Molecular recognition of a Rhodocyclales four-helix bundle protein by a minibinder

A cysteine, set among methionine, proline and branched hydrophobic residues, marks a largely helical site on a four-helix bundle protein from Rhodocyclales. Both the complexes and the binding outcomes described here are computed predictions, not measurements.

Target sequence: MRKKSSRSPRLVAKLLPPMQHCRLVIGPRIHLDLLLAGSFDFAYVCSVAGLLNVAGSAAYHKGHREVQAEIHKGQYVVLRLIENARGPDETEALVIRDALNVADRWLVAQDTLILAKAINSCERESAYLKQVLSPRLSNS

Starting binder: MKKILELIFLLEPDFVPDEEKRKEIEKEGEKKLEKIDDDNEEEILEVILEIFKLFGIDEKEALIRAKAIAKFMIPFIKRSED

Here is the predicted structure of the unmutated complex.
């Protein structure tokens, strides 16, 4: 039992349950699939954007230019979905899905501390995007 | 098996508009999940679909969500068997 050492980021990251990994990996993919199937919700778009933005920023700051560039392809498409308040077509979904695959494969290859930070950052990024981009946009 | 229910509610917190209904679904889901062979993908998918349908989720959306959850949980379930 490590209740007193809950402040150790490395121990916490090593003990992250599959549920936290699922929030990072599976959640945005579910949301992308729902969007593609016509079940539009602005929160779904923000969920996808959040992962791509966090992974892309981390890859950029670590100098992993090729990874960042591949993620950016998906970020660009997601931005178009946000601007037009719509779901993707199949071609757009493939581009986004490829970016999601690059993002999570790259993140899980990083230090587990980076992965834990990325999970927290994705939640904040998704919430930020929903706030800044207005519910009026998602409803219109 | 409780991990599956935890994942469902973690991913979809908006599915529980009524706390009494949530408790009923959790209880029913736990009963169904305890009776399933841990590595039976088809049975796991069917229970997850039943849970989502009790929430009133559209059948197409429920299928999309359930397939993704089952796919993630299979490696976790197999590791637990060891």
């Amino acid at each position: 039992m490590r209740k007193k050492s809950s402040r150790s980021p490395r121990l916490v990251a090593k003990l992250l349950p599959p549920m936290q990994h699922c929030r990072l990996v599976i959640g945005p993919r579910i949301h992308l699939d729902l969007l593609l199937a016509g079940s539009f919700d602005f929160a779904y778009v923000c969920s996808v954007a959040g992962l791509l933005n966090v992974a892309g920023s981390a890859a950029y700051h670590k100098g992993h230019r090729e990874v960042q560039a591949e993620i950016h392809k998906g970020q660009y498409v997601v931005l178009r979905l946000i601007e037009n308040a719509r779901g993707p077509d199949e071609t757009e979904a493939l581009v986004i899905r490829d970016a999601l695959n690059v993002a999570d494969r790259w993140l899980v290859a990083q230090d587990t501390l980076i992965l834990a930070k990325a999970i927290n950052s994705c939640e904040r990024e998704s919430a930020y995007l929903k706030q800044v981009l207005s519910p009026r946009l998602s409803n219109s | 098996m409780k991990k599956i229910l935890e994942l469902i509610f973690l991913l979809e917190p908006d599915f529980v508009p009524d706390e009494e209904k949530r408790k009923e679904i959790e209880k029913e889901g736990e009963k169904k999940l305890e009776k399933i062979d841990d590595d039976n993908e088809e049975e796991i998918l069917e229970v997850i679909l039943e849970i989502f349908k009790l929430f009133g989720i559209d059948e197409k959306e429920a299928l999309i969500r359930a397939k993704a959850i089952a796919k993630f949980m299979i490696p976790f379930i197999k590791r637990s068997e060891d």

The 82-residue binder initially meets target M19, C22 and R23 with helix 1 and the following loop, while helix 4 runs from target P18 past I26, I30 and L34 to Y44. Mutations are always in the binder, and each design is compared with the parent sequence, the best found so far.

1. L10→I/K60→F has a negative predicted effect, and no reliable pose emerges. In the parent, L10 rests against target M19 and K60 hydrogen-bonds to the backbone of target A37. Isoleucine branches closer to the helix backbone and phenylalanine's ring cannot donate that bond, so either may contribute.

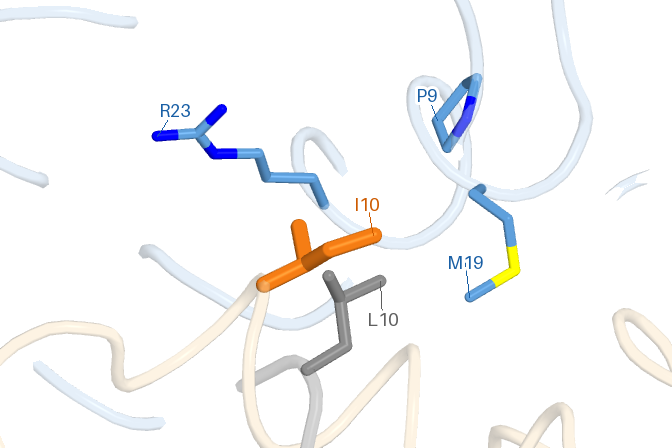
L10→I near target P9, M19 and R23, with the old side chain gray, the new one orange and target residues blue, as in the other close-ups. Each close-up shows one of several predicted models, with close polar atoms joined by dashes; the description keeps to bonds found in a majority of the models.

2. For E12→M/R65→V, the predicted effect is negative, with the binder's placement uncertain. E12 has no stable contact at this stage, but R65 lies along target I30 and L34 and hydrogen-bonds to target Y44. Valine lacks both the reach and the polar tip, making it the likelier cause.

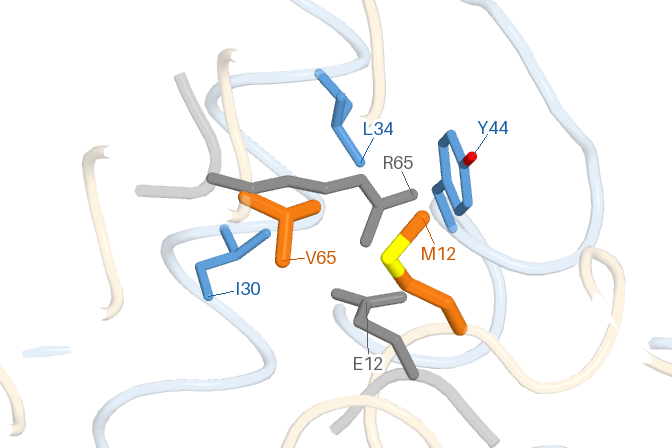
E12→M/R65→V with target I30, L34 and Y44.

3. R65→K/I69→G gives a negative predicted effect and no dependable complex. Lysine keeps the charge but lacks the guanidinium group that meets target Y44. I69 only grazes target I30, yet glycine could weaken helix 4 itself.

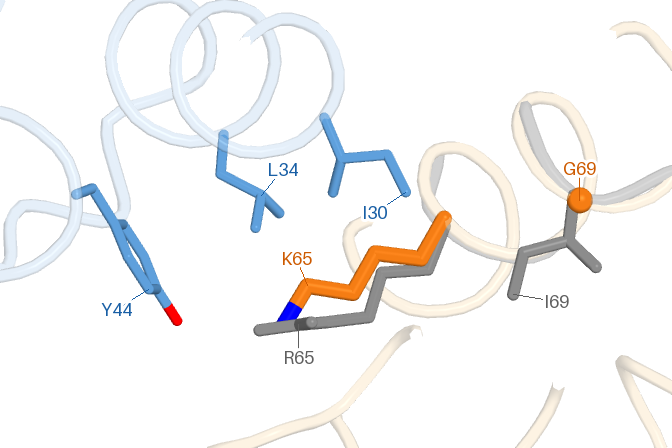
R65→K/I69→G laid onto the parent's pose, beside target I30, L34 and Y44.

4. The predicted effect of E61→I/F72→Y is negative, and the pose is unresolved. In the parent, E61 lies against target L34 and S39, and F72 against target I26. One mutation removes a carboxylate and the other adds a hydroxyl; this design cannot separate them.

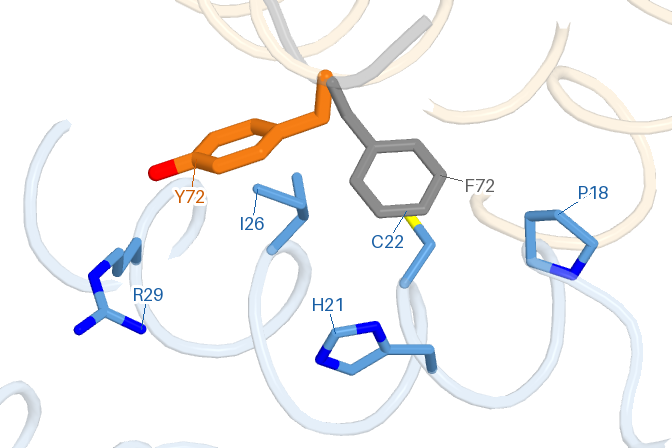
F72→Y laid onto the parent's pose, near target P18, H21, C22, I26 and R29.

5. With L5→D/E6→M, the predicted effect is positive. E6 hardly reaches target M19, whereas M6 settles against it; position 5 makes no stable contact either way. The binder shifts, bringing M1 onto target M19 and F9 onto target M19 and R23, as K3 and L7 withdraw. A nonpolar side chain plausibly suits this methionine better than a charge does. Both mutations enter the parent sequence.

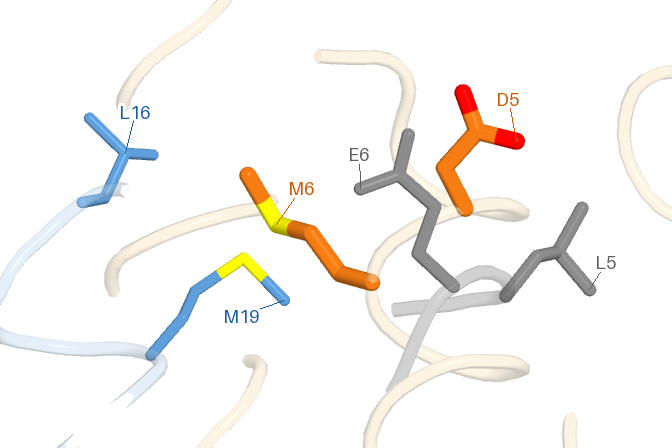
L5→D/E6→M with target L16 and M19.

6. A68→M/R79→I is predicted to be neutral. Methionine keeps alanine's contact with target I30 and extends to target R29, while position 79 remains unengaged. F9 adds a backbone hydrogen bond with target R23, but the extra contacts bring no clear benefit, and the parent stays.

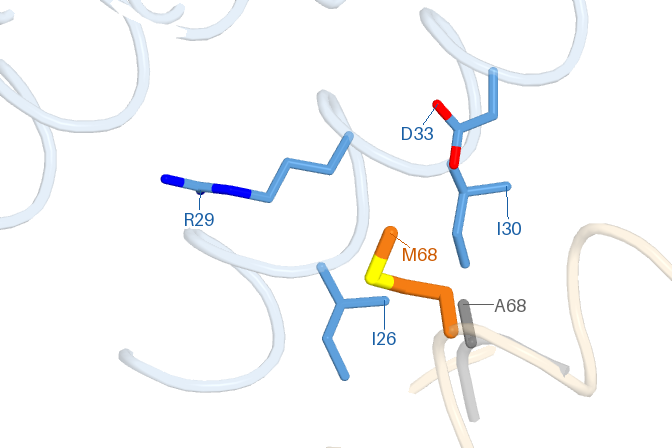
A68→M among target I26, R29, I30 and D33.

7. The predicted effect of M6→L/K60→E is neutral. In a shifted pose, L6 meets target P18 and C22 instead of M19, and E60 gives up the bond to target A37. Gains and losses may cancel, or that bond may be dispensable. Neither mutation is kept.

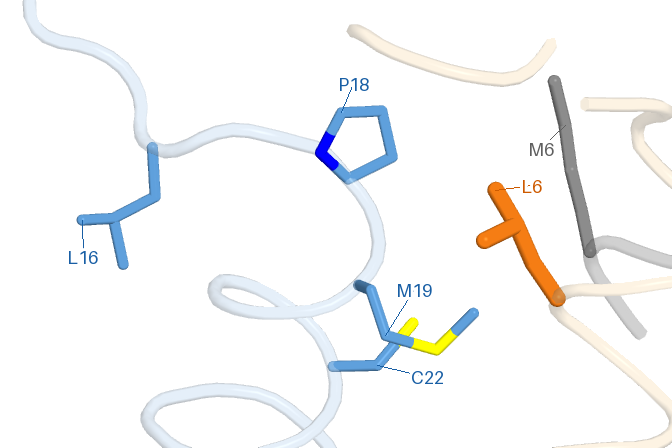
M6→L beside target L16, P18, M19 and C22.

8. D14→V/E61→S has a strongly negative predicted effect, leaving no trustworthy pose. In the current parent, D14 hydrogen-bonds to target H31, while E61 touches target L34 and bonds to Y44. Valine's side chain cannot hydrogen-bond and serine is much shorter than glutamate, so both polar links are probably lost.

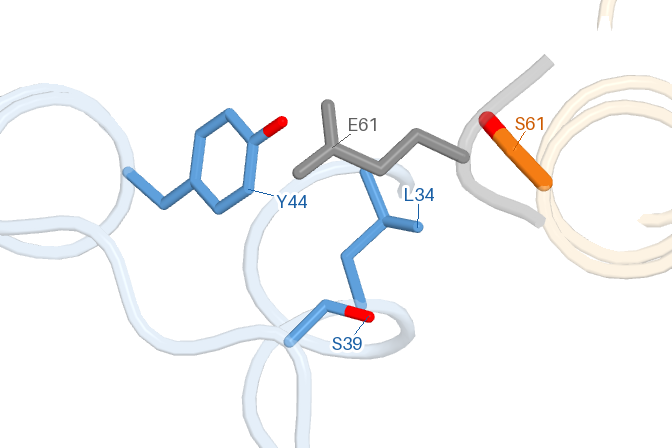
E61→S near target L34, S39 and Y44.

9. For P13→D/F72→Y, the predicted effect is positive. F72 lies on target C22 and I26; Y72 spreads across target V25, I26 and R29 and makes a backbone hydrogen bond with target H21. Position 13 loses its faint contact with target R23. As the pose moves, M6 and F9 reach target C22 and D14 releases target H31. Tyrosine seems suited to this partly polar surface, which casts suspicion on E61→I in design 4, although D13 may also help here. The pair is carried forward.

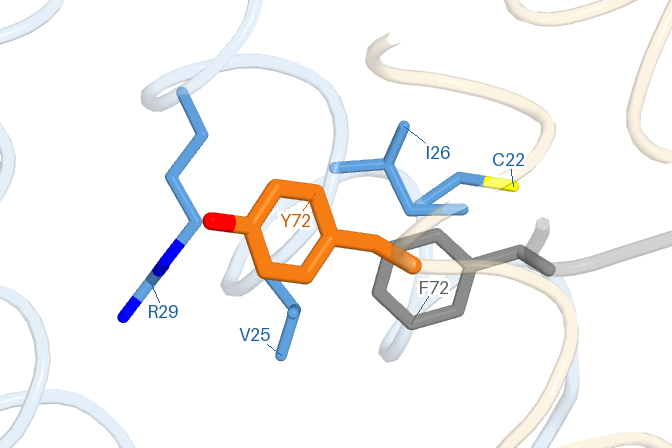
F72→Y with target C22, V25, I26 and R29.

10. E12→L/F76→T produces a large negative predicted effect. E12 now hydrogen-bonds to target H31 in the parent, and leucine makes no lasting contact. The F76 ring covers target P17, P18 and H21, whereas the small threonine meets only target C22. The binder moves and M1, M6 and I69 lose contacts, suggesting that one or both original residues hold it in register.

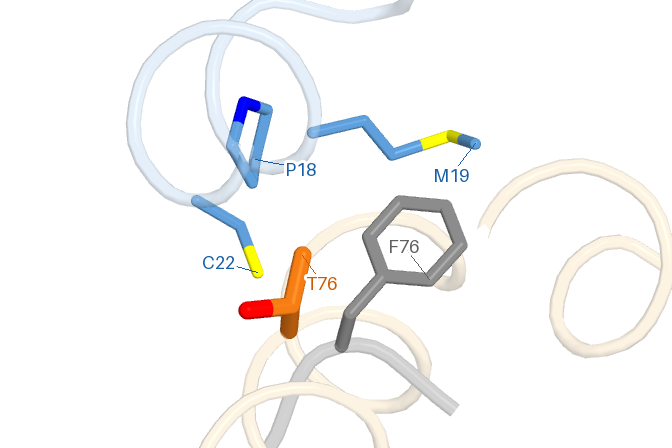
F76→T near target P18, M19 and C22, with the old binder laid onto the new pose.

11. The predicted effect of F52→L/E61→D is positive. Aspartate keeps the contact with target L34 and turns a simple touch on target S39 into a hydrogen bond, perhaps because the shorter chain places its carboxylate better. M1, M73 and F76 also gain target M19, I26 and L16, respectively. Position 52, in helix 3, has no stable target contact but could act through the fold. This design becomes the parent sequence.

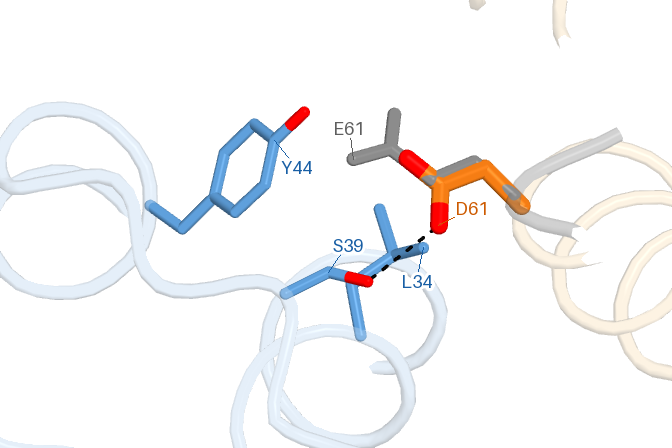
E61→D beside target L34, S39 and Y44.

12. With E12→R/E24→Q, the predicted effect is strongly negative. R12 trades the hydrogen bond to target H31 for a salt bridge with target E123; position 24 stays out of contact. The shifted binder also pairs K71 with target D33, but M6, K60 and D61 lose target P18, A37 and L34, respectively. The new ion pairs apparently do not repay the displacement.

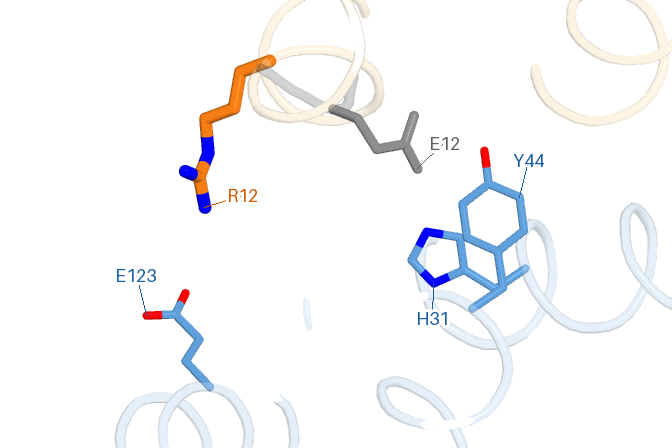
E12→R with target H31, Y44 and E123.

13. M1→F/I64→V is strongly negative in its predicted effect. F1 keeps target P18 but loses M19. I64 fits against target D33, L34 and A37, while valine, one carbon smaller, only brushes that region. The pose changes and neighbouring K60 and D61 lose their hydrogen bonds, consistent with isoleucine seating this end of helix 4.

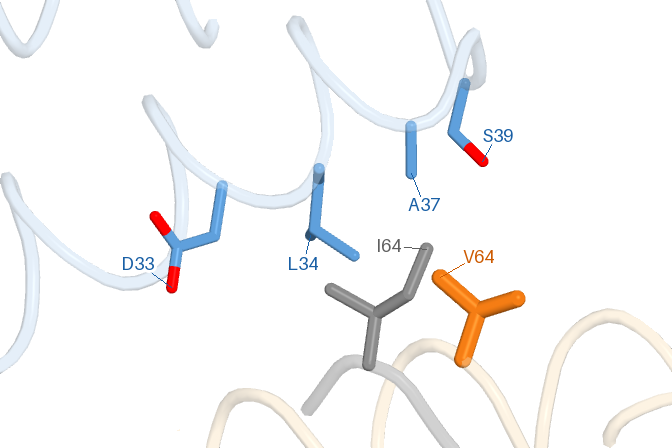
I64→V among target D33, L34, A37 and S39.

14. For D14→E/A68→V, the predicted effect is large and negative. Position 14, previously unengaged, now brings a negative charge close to target D41. V68 touches target D33 and L34 as well as I30, but the binder shifts and M6, L10 and K60 lose contacts. Charge repulsion may be responsible, or valine's branch may crowd a space that accommodated flexible methionine in design 6.

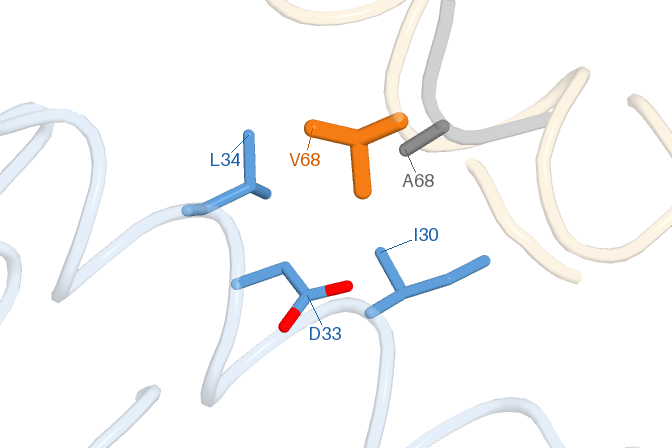
A68→V near target I30, D33 and L34, with the old binder laid onto the new pose.

15. D61→E/M73→I has a strongly negative predicted effect. E61 still bonds to target S39 but leaves L34, and I73 touches target I26 as methionine does. K60 and I64 lose target A37, and F76 loses target L16. Together with design 11, this suggests a preference for aspartate at 61, though I73 may share responsibility.

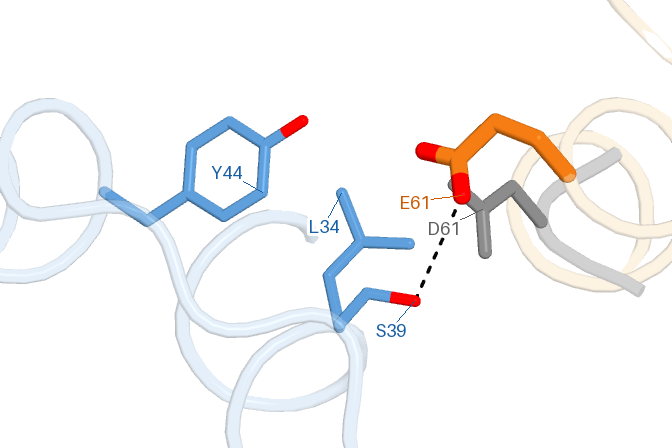
D61→E beside target L34, S39 and Y44.

16. The predicted effect of F9→L/R65→L is strongly negative, and no convincing pose remains. F9 spans target M19, C22 and R23, a surface that leucine probably covers less fully. L65 could supply nonpolar contact with target I30 and L34, but not arginine's bond to Y44.

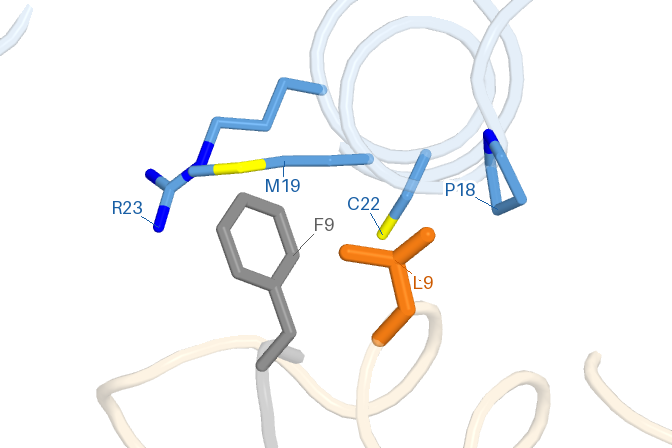
F9→L near target P18, M19, C22 and R23.

17. L10→M/I69→M gives a large negative predicted effect. M10 retains target C22 and I26 but loses I30, M69 still touches target I30, and F76 loses target L16. These modest changes do not fully explain the size of the penalty; flexible methionines may fit less snugly than the original residues.

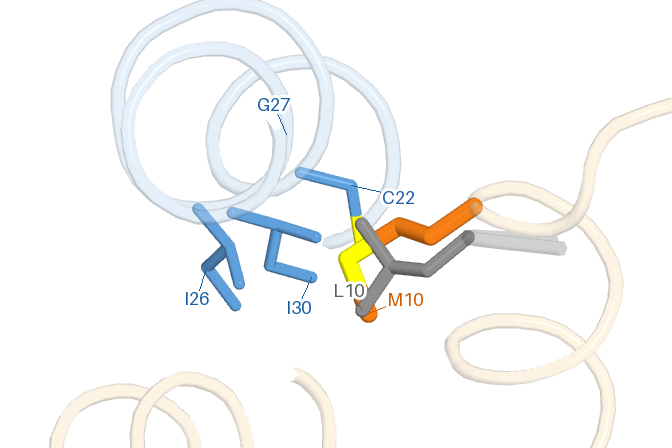
L10→M with target C22, I26, G27 and I30.

18. With F9→W/R65→A, the predicted effect is strongly negative and the binder finds no well-defined position. Tryptophan may be too bulky for the place of F9 on target M19, C22 and R23, while alanine removes the side chain that reaches target I30, L34 and Y44. Both substitutions at 9 coincide with loss of R65, so their own cost is unknown.

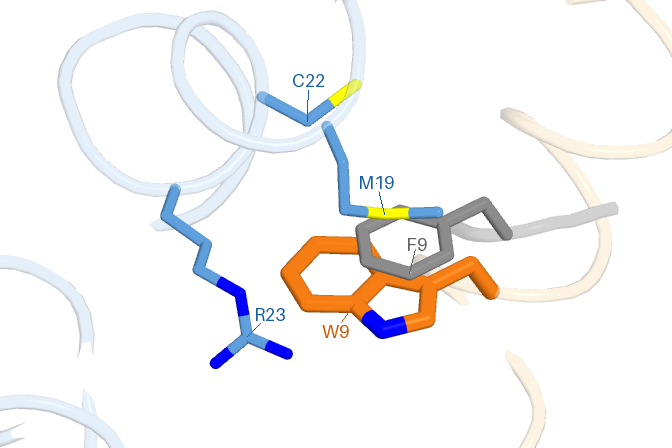
F9→W beside target M19, C22 and R23.

The best overall is design 11, combining L5→D/E6→M, P13→D/F72→Y and F52→L/E61→D. It is predicted to be far better than the starting binder, with a confidently modelled interface.

Final binder: MKKIDMLIFLLEDDFVPDEEKRKEIEKEGEKKLEKIDDDNEEEILEVILEILKLFGIDEKDALIRAKAIAKYMIPFIKRSED

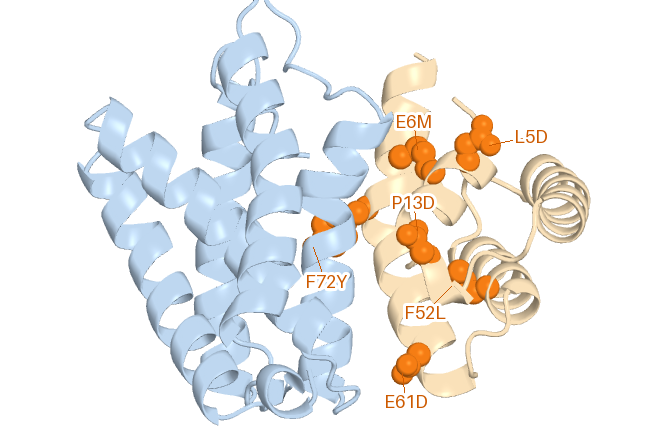
The final complex, with the target pale blue, the binder pale orange and side chains that differ from the start shown as orange spheres.

The predictions favor nonpolar coverage of the target from P18 to L34, with polar links at its edges, although paired mutations leave each residue's share uncertain. At the binder's N-terminal end, this means methionine at 1, methionine or perhaps leucine at 6, phenylalanine at 9 and leucine at 10. Helix 4 is best served by isoleucine at 64 and 69, alanine or flexible methionine at 68, methionine at 73, and the broad rings of Y72 and F76.

The favored polar links are binder E12 to target H31, D61 to target S39, and R65 to target Y44; every design replacing R65, even with lysine, lacks a reliable pose. The bond from binder K60 to target A37 appears more negotiable. The predictions argue against shrinking positions 64 and 76, placing valine at 68, extending an acid from 14 toward target D41, and gaining salt bridges at the cost of the established fit.